A binder for the UPF0502 protein Bphy_5360 from Paraburkholderia phymatum faces two kinds of chemistry at this site. One part is a long helical stretch lined with leucines and valines and bordered by charges, while the other is a more polar patch rich in serine, threonine and asparagine. The binder here was a 70-residue miniprotein with a helix laid against each.

Target sequence: MNSTSDDNPRPALRALTPLEARVLGVLFEKQHTVPDTYPLSLNSLAAGCNQKTSRSPVMNVSESEILDAINTLKRLSLVLEGSSSRVPRYEHNIERVLGLPRQSAALLTALLLRGPQTAAELRLATSRLHSFADTSSVEAFLEELAGNDPPRVVKLPRTPGERESRWMHLLCGEPSAEQLRGAALSDEPLPPGELEGLRAQQRELSERVERLEALVVHLAGELGVSLDDLKGRL

Starting binder: VEMDPDDYEFLIQALIEYDAEEMRRSRGRLSPRERRREHHERMERILIVLYKLLMFLKSQLREVERRINQ

Co-folded model of the target and the binder:
């Protein structure tokens, strides 16, 4: 019989390093988005941690550094190592250790991987982890996370010019003075014009598509697979 | 849950790793003909995922082009 009690506070965790937080986020993400690969090998975990997109900041960490993070996370019971395959594989234990429902764990994951976000941005960022009905539902779970003991998230002061405040996770500690000041005051340079940005994106995507298409055609030829067969496989 | 380009690239890399492991594991256990057949089948699966990524990127490119021409 599992114990449930309103008077049993969750264990306090020491502040995680940024890499430890990244490892947890990647494990949760890939469990839901690419389940065929989960639990993850060290190699896969490194690939997820070092992704160039959907990550803020972008990292370039070694497997050795990730193993150090894993060892700490295992001592905190946040990561479990399986021994059923020839290589070690890792899975997260976020929901049990932090006492969170799936919805809250998904929001926390998006914050661990991408940094501070509005509730609207979080709804989009978590769409592949959990389908929230609307932004109000997201806000309800964020308020619950902020009301935990200890709190797991905090609402930052609204950035001038934005309609909504951003939310930040607290697993790596409290917001810095810079994070609080930056949210209240913006001193960032203006982005390129929208059309200029779109044309740059078009060029990059076009080049990626061209290279990938050549690779697909080449590999299909080597394997004796026609493109019509590939279309039928979709 | 629908995969995005990052998920496709993650899966492709994992499938390549899996093929390398199976090629090592099958040495001495499978005939060269059997090893080639199984390698070929895994490579076909990788090709399918590459093709899905290509289609996704083409869709993104069309959307960017549509926004430019608005």
């Amino acid at each position: 019989m599992n114990s449930t009690s309103d008077d049993n506070p969750r264990p306090a965790l020491r502040a995680l390093t940024p890499l430890e937080a990244r490892v947890l986020g990647v494990l949760f993400e890939k469990q839901h988005t690419v389940p065929d690969t989960y639990p993850l090998s060290l190699n896969s975990l490194a690939a997820g941690c070092n992704q160039k997109t959907s990550r803020s900041p972008v990292m370039n960490v070694s497997e050795s550094e990730i193993l150090d993070a894993i060892n700490t996370l295992k001592r905190l019971s946040l990561v479990l190592e399986g021994s059923s395959s020839r290589v070690p594989r890792y899975e997260h234990n976020i929901e049990r250790v932090l006492g969170l429902p799936r919805q809250s764990a998904a929001l926390l994951t998006a914050l661990l991987l991408r940094g501070p976000q509005t509730a609207a941005e979080l709804r989009l960022a978590t769409s592949r982890l959990h389908s929230f009905a609307d932004t109000s539902s997201v806000e309800a779970f964020l308020e619950e996370l902020a009301g935990n003991d200890p709190p797991r998230v905090v609402k930052l002061p609204r950035t001038p010019g934005e309609r909504e405040s951003r939310w930040m996770h607290l697993l790596c500690g409290e917001p810095s003075a810079e994070q609080l000041r930056g949210a209240a005051l913006s001193d960032e340079p203006l982005p390129p014009g929208e059309l200029e940005g779109l044309r740059a994106q078009q060029r990059e995507l076009s080049e990626r598509v061209e290279r990938l298409e050549a690779l697909v055609v080449h590999l299909a030829g080597e394997l004796g697979v026609s493109l019509d067969d590939l279309k039928g496989r979709l | 849950v629908e995969m995005d380009p990052d998920d496709y690239e993650f899966l492709i890399q994992a499938l390549i790793e899996y093929d390398a492991e199976e090629m090592r594991r099958s040495r001495g256990r499978l005939s060269p003909r059997e090893r080639r057949r199984e390698h070929h089948e895994r490579m076909e699966r990788i090709l399918i995922v590459l093709y899905k990524l290509l289609m996704f990127l083409k869709s993104q490119l069309r959307e960017v082009e549509r926004r430019i021409n608005q």

The structures and the effects on binding described below all come from computation, with no experiment behind them. Each round mutated the binder and compared it with the baseline, the best design up to that point.

## Round 1: Phe10

Alanine in place of Phe10 left predicted affinity about the same, and the baseline stood. The ring had rested against a broad patch including the target's Val34, Thr37 and Leu40, whereas alanine made no lasting contact. New contacts between binder Glu2 and target Thr33 may have compensated.

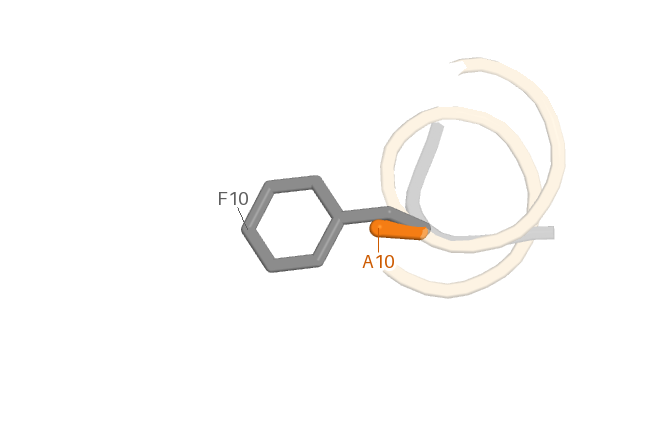
Alanine in place of Phe10, with the old binder overlaid on the new pose, the old side chain gray and the new one orange; target residues, blue in other close-ups, are too distant to appear. The close-ups each come from a single predicted structure, whose polar contacts are dashed; the description keeps to bonds found in a majority of the models.

## Round 2: Val1, Leu50, Leu53, Glu65

Glutamine in place of Val1, methionine in place of Leu50, tyrosine in place of Leu53 and arginine in place of Glu65 made a better predicted binder, which became the baseline.

Met50 reached beyond the target's Leu215 to Leu212 and Val216. Tyr53 stayed against target Leu212 and added a hydrogen bond to Arg208, while Gln1 bonded to the backbone of target Arg128. Arg65 simply kept the contact with target Gln202. Wider packing and added hydrogen bonds are plausible reasons, but this round isolated neither.

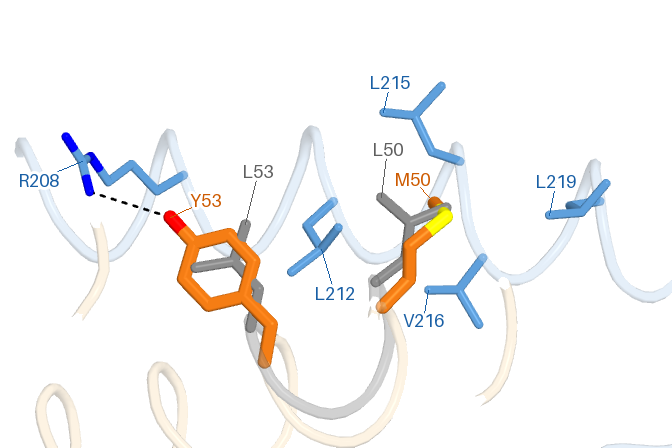
Methionine in place of Leu50 and tyrosine in place of Leu53, with target Arg208, Leu212, Leu215 and Val216.

## Round 3: Gln1, Phe10, Glu17, Leu61

Aspartate in place of Gln1, methionine in place of Phe10, histidine in place of Glu17 and asparagine in place of Leu61 brought a predicted loss. Asp1 let go of target Arg128, Met10 reached only target Lys30, and His17 traded hydrogen bonds with the target's Ser41 and Ser44 for one with Asn43. Asn61 left target Gln202 and bonded to Ser206. Any of these could have contributed, and none was kept.

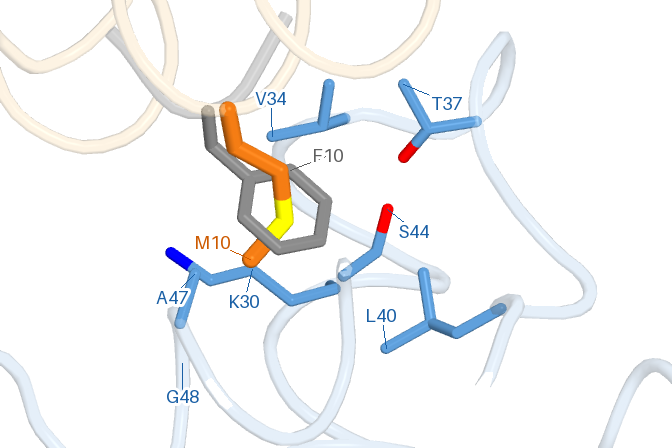
Methionine in place of Phe10, with target Lys30, Val34, Thr37 and Leu40.

## Round 4: Asp7, Arg25, Leu47, Arg65

With tryptophan in place of Asp7, glutamine in place of Arg25, phenylalanine in place of Leu47 and threonine in place of Arg65, predicted affinity was lower. Phe47 retained leucine's partners and added target Leu227. However, target Arg128 lost its salt bridge to binder Asp7 and its contacts with binder Gln1, which may have outweighed the extra packing. The set was dropped.

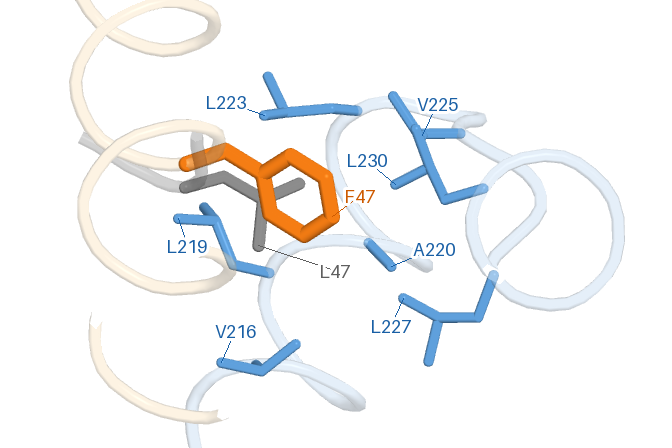
Phenylalanine in place of Leu47, among target Val216, Leu219, Leu223, Leu227 and Leu230.

## Round 5: Asp4

Asparagine in place of Asp4 gave a slight predicted gain and joined the baseline. The aspartate had formed a salt bridge with target Arg128, which the neutral amide only grazed, so the contacts do not explain the gain.

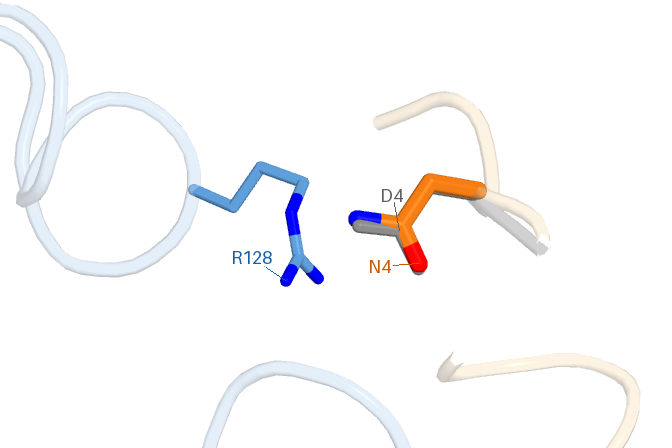
Asparagine in place of Asp4, near target Arg128.

## Round 6: Leu11, His39, His40, Leu47

Glutamine in place of Leu11, arginine in place of both His39 and His40, and alanine in place of Leu47 were together expected to hurt binding, and were discarded. Gln11 and Arg40 preserved the earlier contacts, and position 39 stayed off the interface. Ala47 reached only Leu219 and Leu230 in the target's hydrophobic pocket, and binder Arg29 came near the like-charged target Arg86. The cost may have been shared.

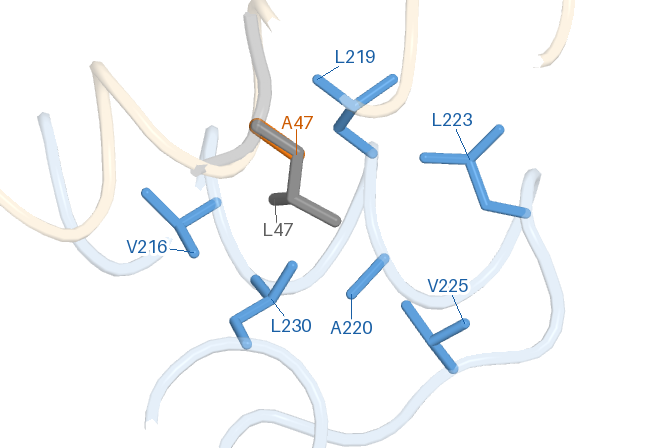
Alanine in place of Leu47, facing target Val216, Leu219, Leu223 and Leu230.

## Round 7: Met50

Restoring leucine in place of Met50 made little difference to predicted binding, so methionine stayed. Leucine touched target Leu215 but not Leu212 or Val216. Methionine's extra reach was therefore probably not the main source of the gain in round 2.

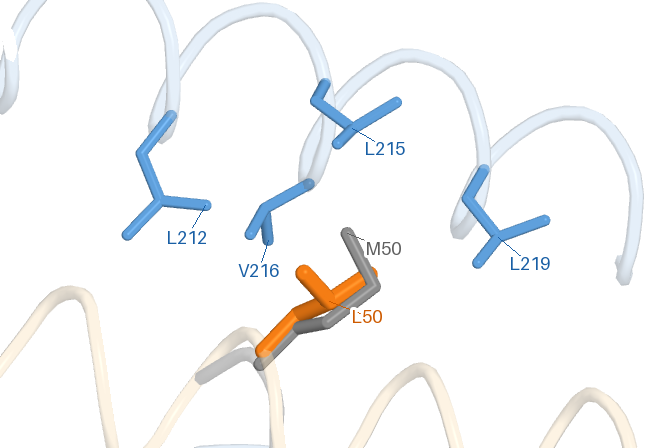
Leucine in place of Met50, beside target Leu212, Leu215, Val216 and Leu219.

## Round 8: Leu47

Isoleucine in place of Leu47 produced a far poorer predicted binder and was rejected. It held on to the target's Leu219, Leu223 and Leu230 but lost Val216, Ala220 and Val225. These isomers are similarly hydrophobic, which points to shape: isoleucine branches next to the backbone and may sit awkwardly between closely packed helices.

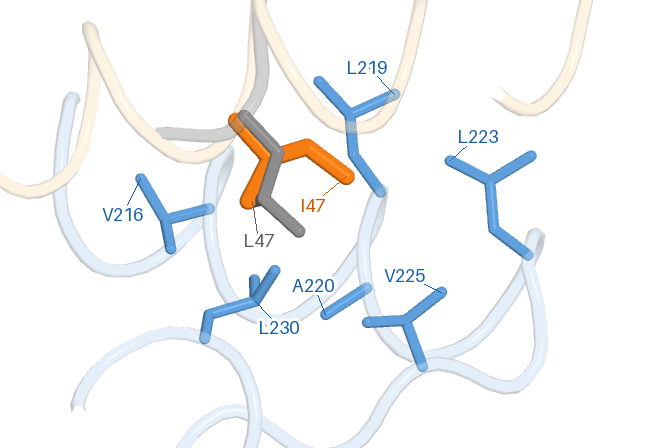
Isoleucine in place of Leu47, with target Val216, Leu219, Ala220, Leu223, Val225 and Leu230.

## Round 9: Glu22

Glutamine in place of Glu22 lowered predicted affinity, and glutamate remained. Neither residue touched the target consistently, so direct contacts offer no explanation. Removing a negative charge in the vicinity of target Arg86 might have mattered.

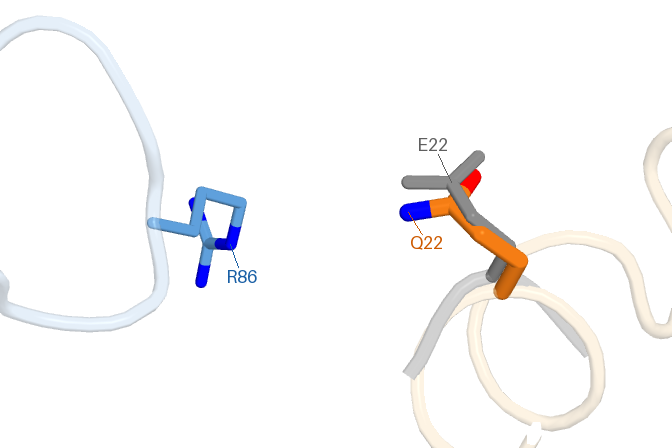
Glutamine in place of Glu22, with target Arg86.

## Round 10: Phe10, Gln13, Leu47, Tyr53

Alanine in place of Phe10, asparagine in place of Gln13, tyrosine in place of Leu47 and glutamate in place of Tyr53 caused a large predicted loss, leaving the baseline unchanged. The binder shifted, and positions 10 and 13 disengaged. Tyr47 gained target Leu227 but lost Leu223 and Val225, while Glu53 set a charge against target Leu212. Polar groups on this greasy surface are a plausible cause, though not an isolated one.

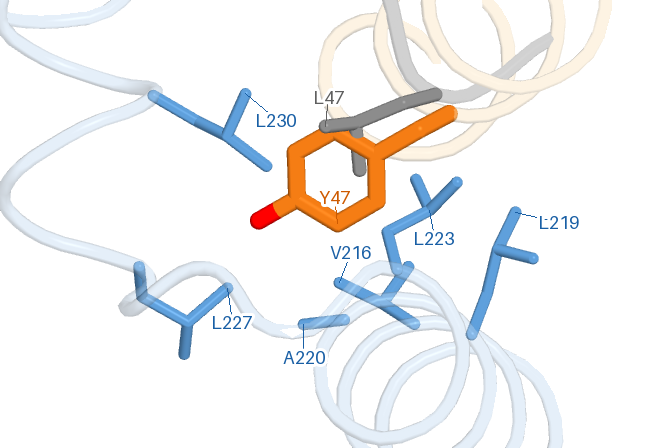
Tyrosine in place of Leu47, with the old binder overlaid on the new pose, near target Leu219, Leu223, Leu227 and Leu230.

## Round 11: Ile48

Glutamate in place of Ile48 was expected to hurt slightly and was not adopted. Isoleucine had leaned on target Arg233. Despite its complementary charge, glutamate only brushed that residue, apparently giving up packing without earning a salt bridge.

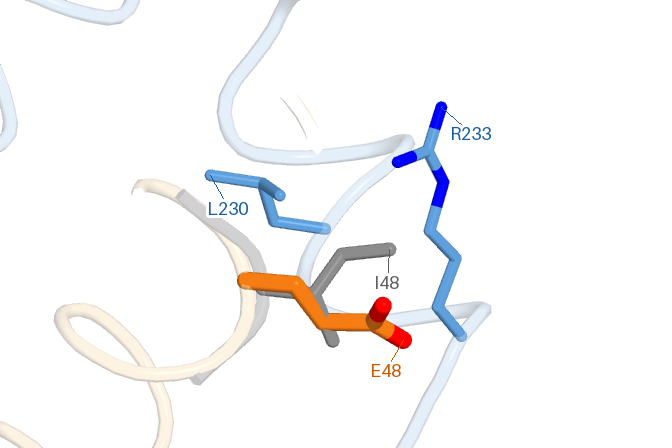
Glutamate in place of Ile48, near target Leu230 and Arg233.

## Round 12: Tyr53

With isoleucine in place of Tyr53, predicted affinity was much lower, so tyrosine stayed. Both touched target Leu212, although nearby binder Leu57 lost its contact with target Arg208. That hardly accounts for so large an effect. The reach of tyrosine's ring and hydroxyl may suit this boundary between hydrophobic and charged surface.

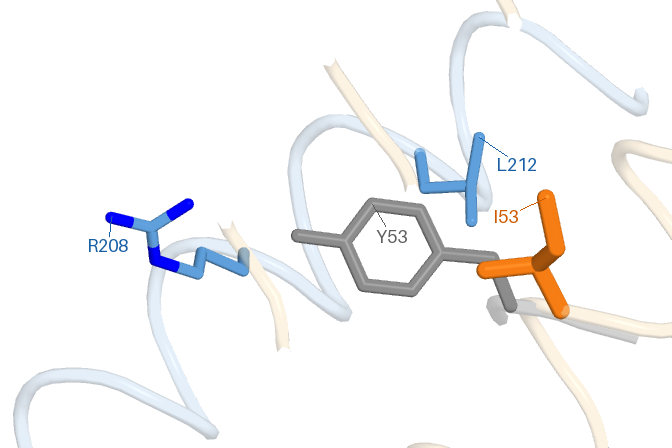
Isoleucine in place of Tyr53, beside target Arg208 and Leu212.

## Round 13: Gln13

Asparagine in place of Gln13 made a slightly better predicted binder and was carried forward. Both amides hydrogen-bonded to target Asn43, and the shorter one may do so with less flexibility to lose. The same mutation had been part of round 10, a reminder that a group's result says little about each member.

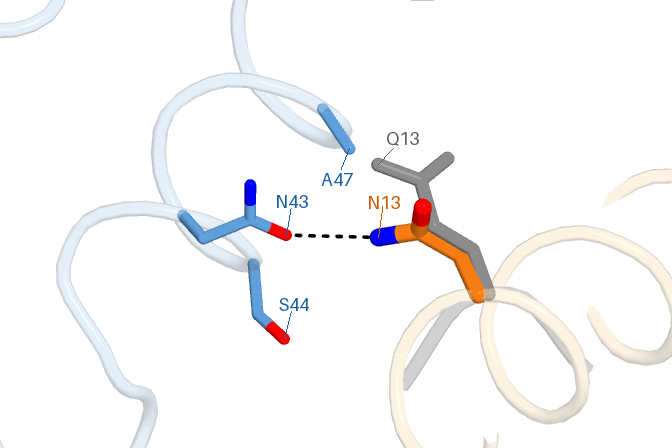
Asparagine in place of Gln13, with target Asn43, Ser44 and Ala47.

## Round 14: Leu47

Alanine in place of Leu47, this time alone, gave a slight predicted loss, and leucine was retained. Again only the target's Leu219 and Leu230 stayed in reach. Alanine surrendered more contact than isoleucine had yet cost much less, suggesting that this pocket tolerates a gap better than an ill-fitting shape.

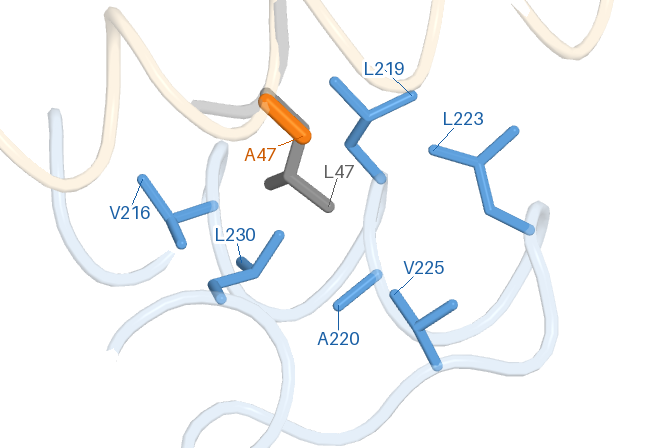
Alanine in place of Leu47, among target Val216, Leu219, Ala220 and Leu230.

## Round 15: Phe10, Leu11, Leu47, Tyr53

Alanine in place of Phe10, lysine in place of Leu11, tyrosine in place of Leu47 and glutamate in place of Tyr53 yielded a much poorer predicted binder, which was set aside. The binder moved again, Ala10 and Lys11 were out of contact, and Glu53 lacked tyrosine's hydrogen bond to target Arg208. Since Ala10 alone had been neutral, suspicion falls on Tyr47 and Glu53, both shared with round 10.

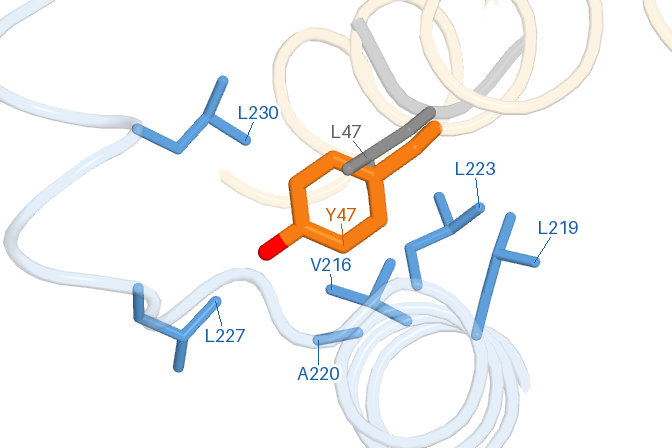
Tyrosine in place of Leu47, with the old binder overlaid on the new pose, beside target Val216, Leu219, Leu223 and Leu230.

## Round 16: Ile48

Aspartate in place of Ile48 left predicted binding essentially level, and the baseline held. Unlike glutamate, it formed a salt bridge with target Arg233. Binder Glu44 lost its own bridge to that arginine, so the exchange probably cancelled out.

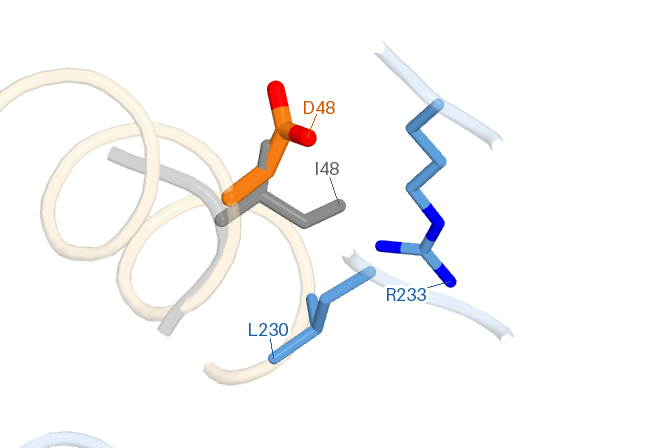
Aspartate in place of Ile48, with target Leu230 and Arg233.

## Round 17: Pro5, Leu11, Glu21, Arg65

Glutamine in place of Pro5, valine in place of Leu11, tyrosine in place of Glu21 and glutamine in place of Arg65 amounted to a slight predicted loss and were not kept. Gln5 settled against target Arg208, Tyr21 added target Arg86, and the other two kept their partners. Lost packing elsewhere, of binder Ala14 on target Thr37 and binder Leu54 on target Val216, may have offset the additions.

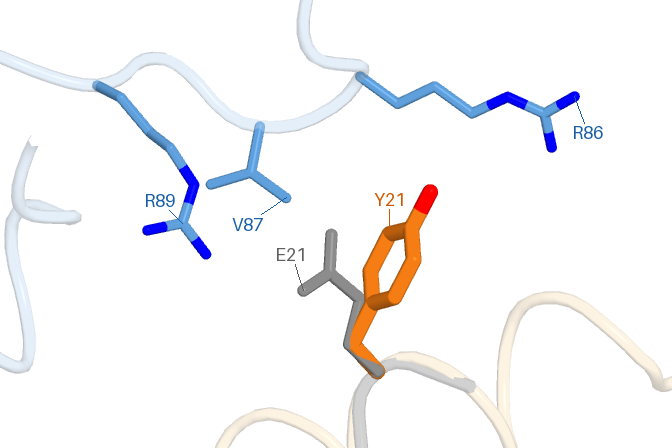
Tyrosine in place of Glu21, near target Arg86, Val87 and Arg89.

## What the predictions favor

The best design came from round 13 and was a far better predicted binder than the start. It carried Gln1, Asn4, Asn13, Met50, Tyr53 and Arg65.

Final binder: QEMNPDDYEFLINALIEYDAEEMRRSRGRLSPRERRREHHERMERILIVMYKYLMFLKSQLREVRRRINQ

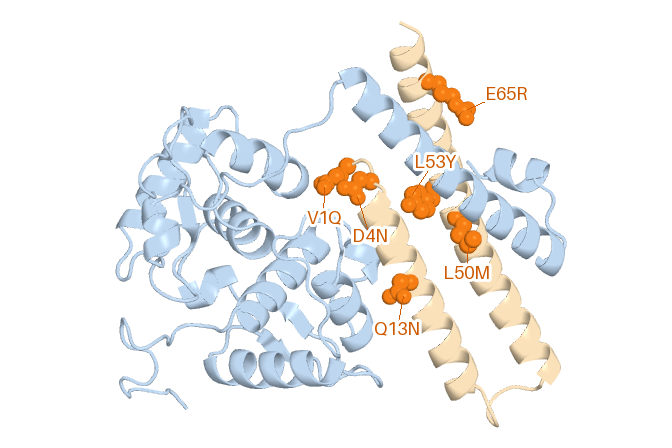
The final complex, with the target pale blue, the binder pale orange and side chains that differ from the start as orange spheres.

The predictions favor a largely hydrophobic stripe on the binder's second helix, running from Met43 to Ile68 along the target's leucine-rich stretch. The clearest preferences were leucine at 47, fitted between target Val216 and Leu230, and tyrosine at 53, against target Leu212 and within reach of Arg208. Position 50 accepted methionine or leucine, and 48 isoleucine or aspartate. Much of the remaining stripe, including Tyr51 and Leu54, went untested.

On the first helix, the predictions favor a short amide at 13 for target Asn43, and glutamate over glutamine at 22. Binder Asp7 and Glu17 paired with the target's Arg128 and Ser41, though neither was varied alone. Binder Phe10 covered a wide patch yet could be trimmed with little predicted effect.

The clearest thing to avoid is isoleucine at 47 or 53, followed, less certainly, by tyrosine at 47 combined with glutamate at 53. At these two positions, side-chain shape appeared to matter more than hydrophobicity alone.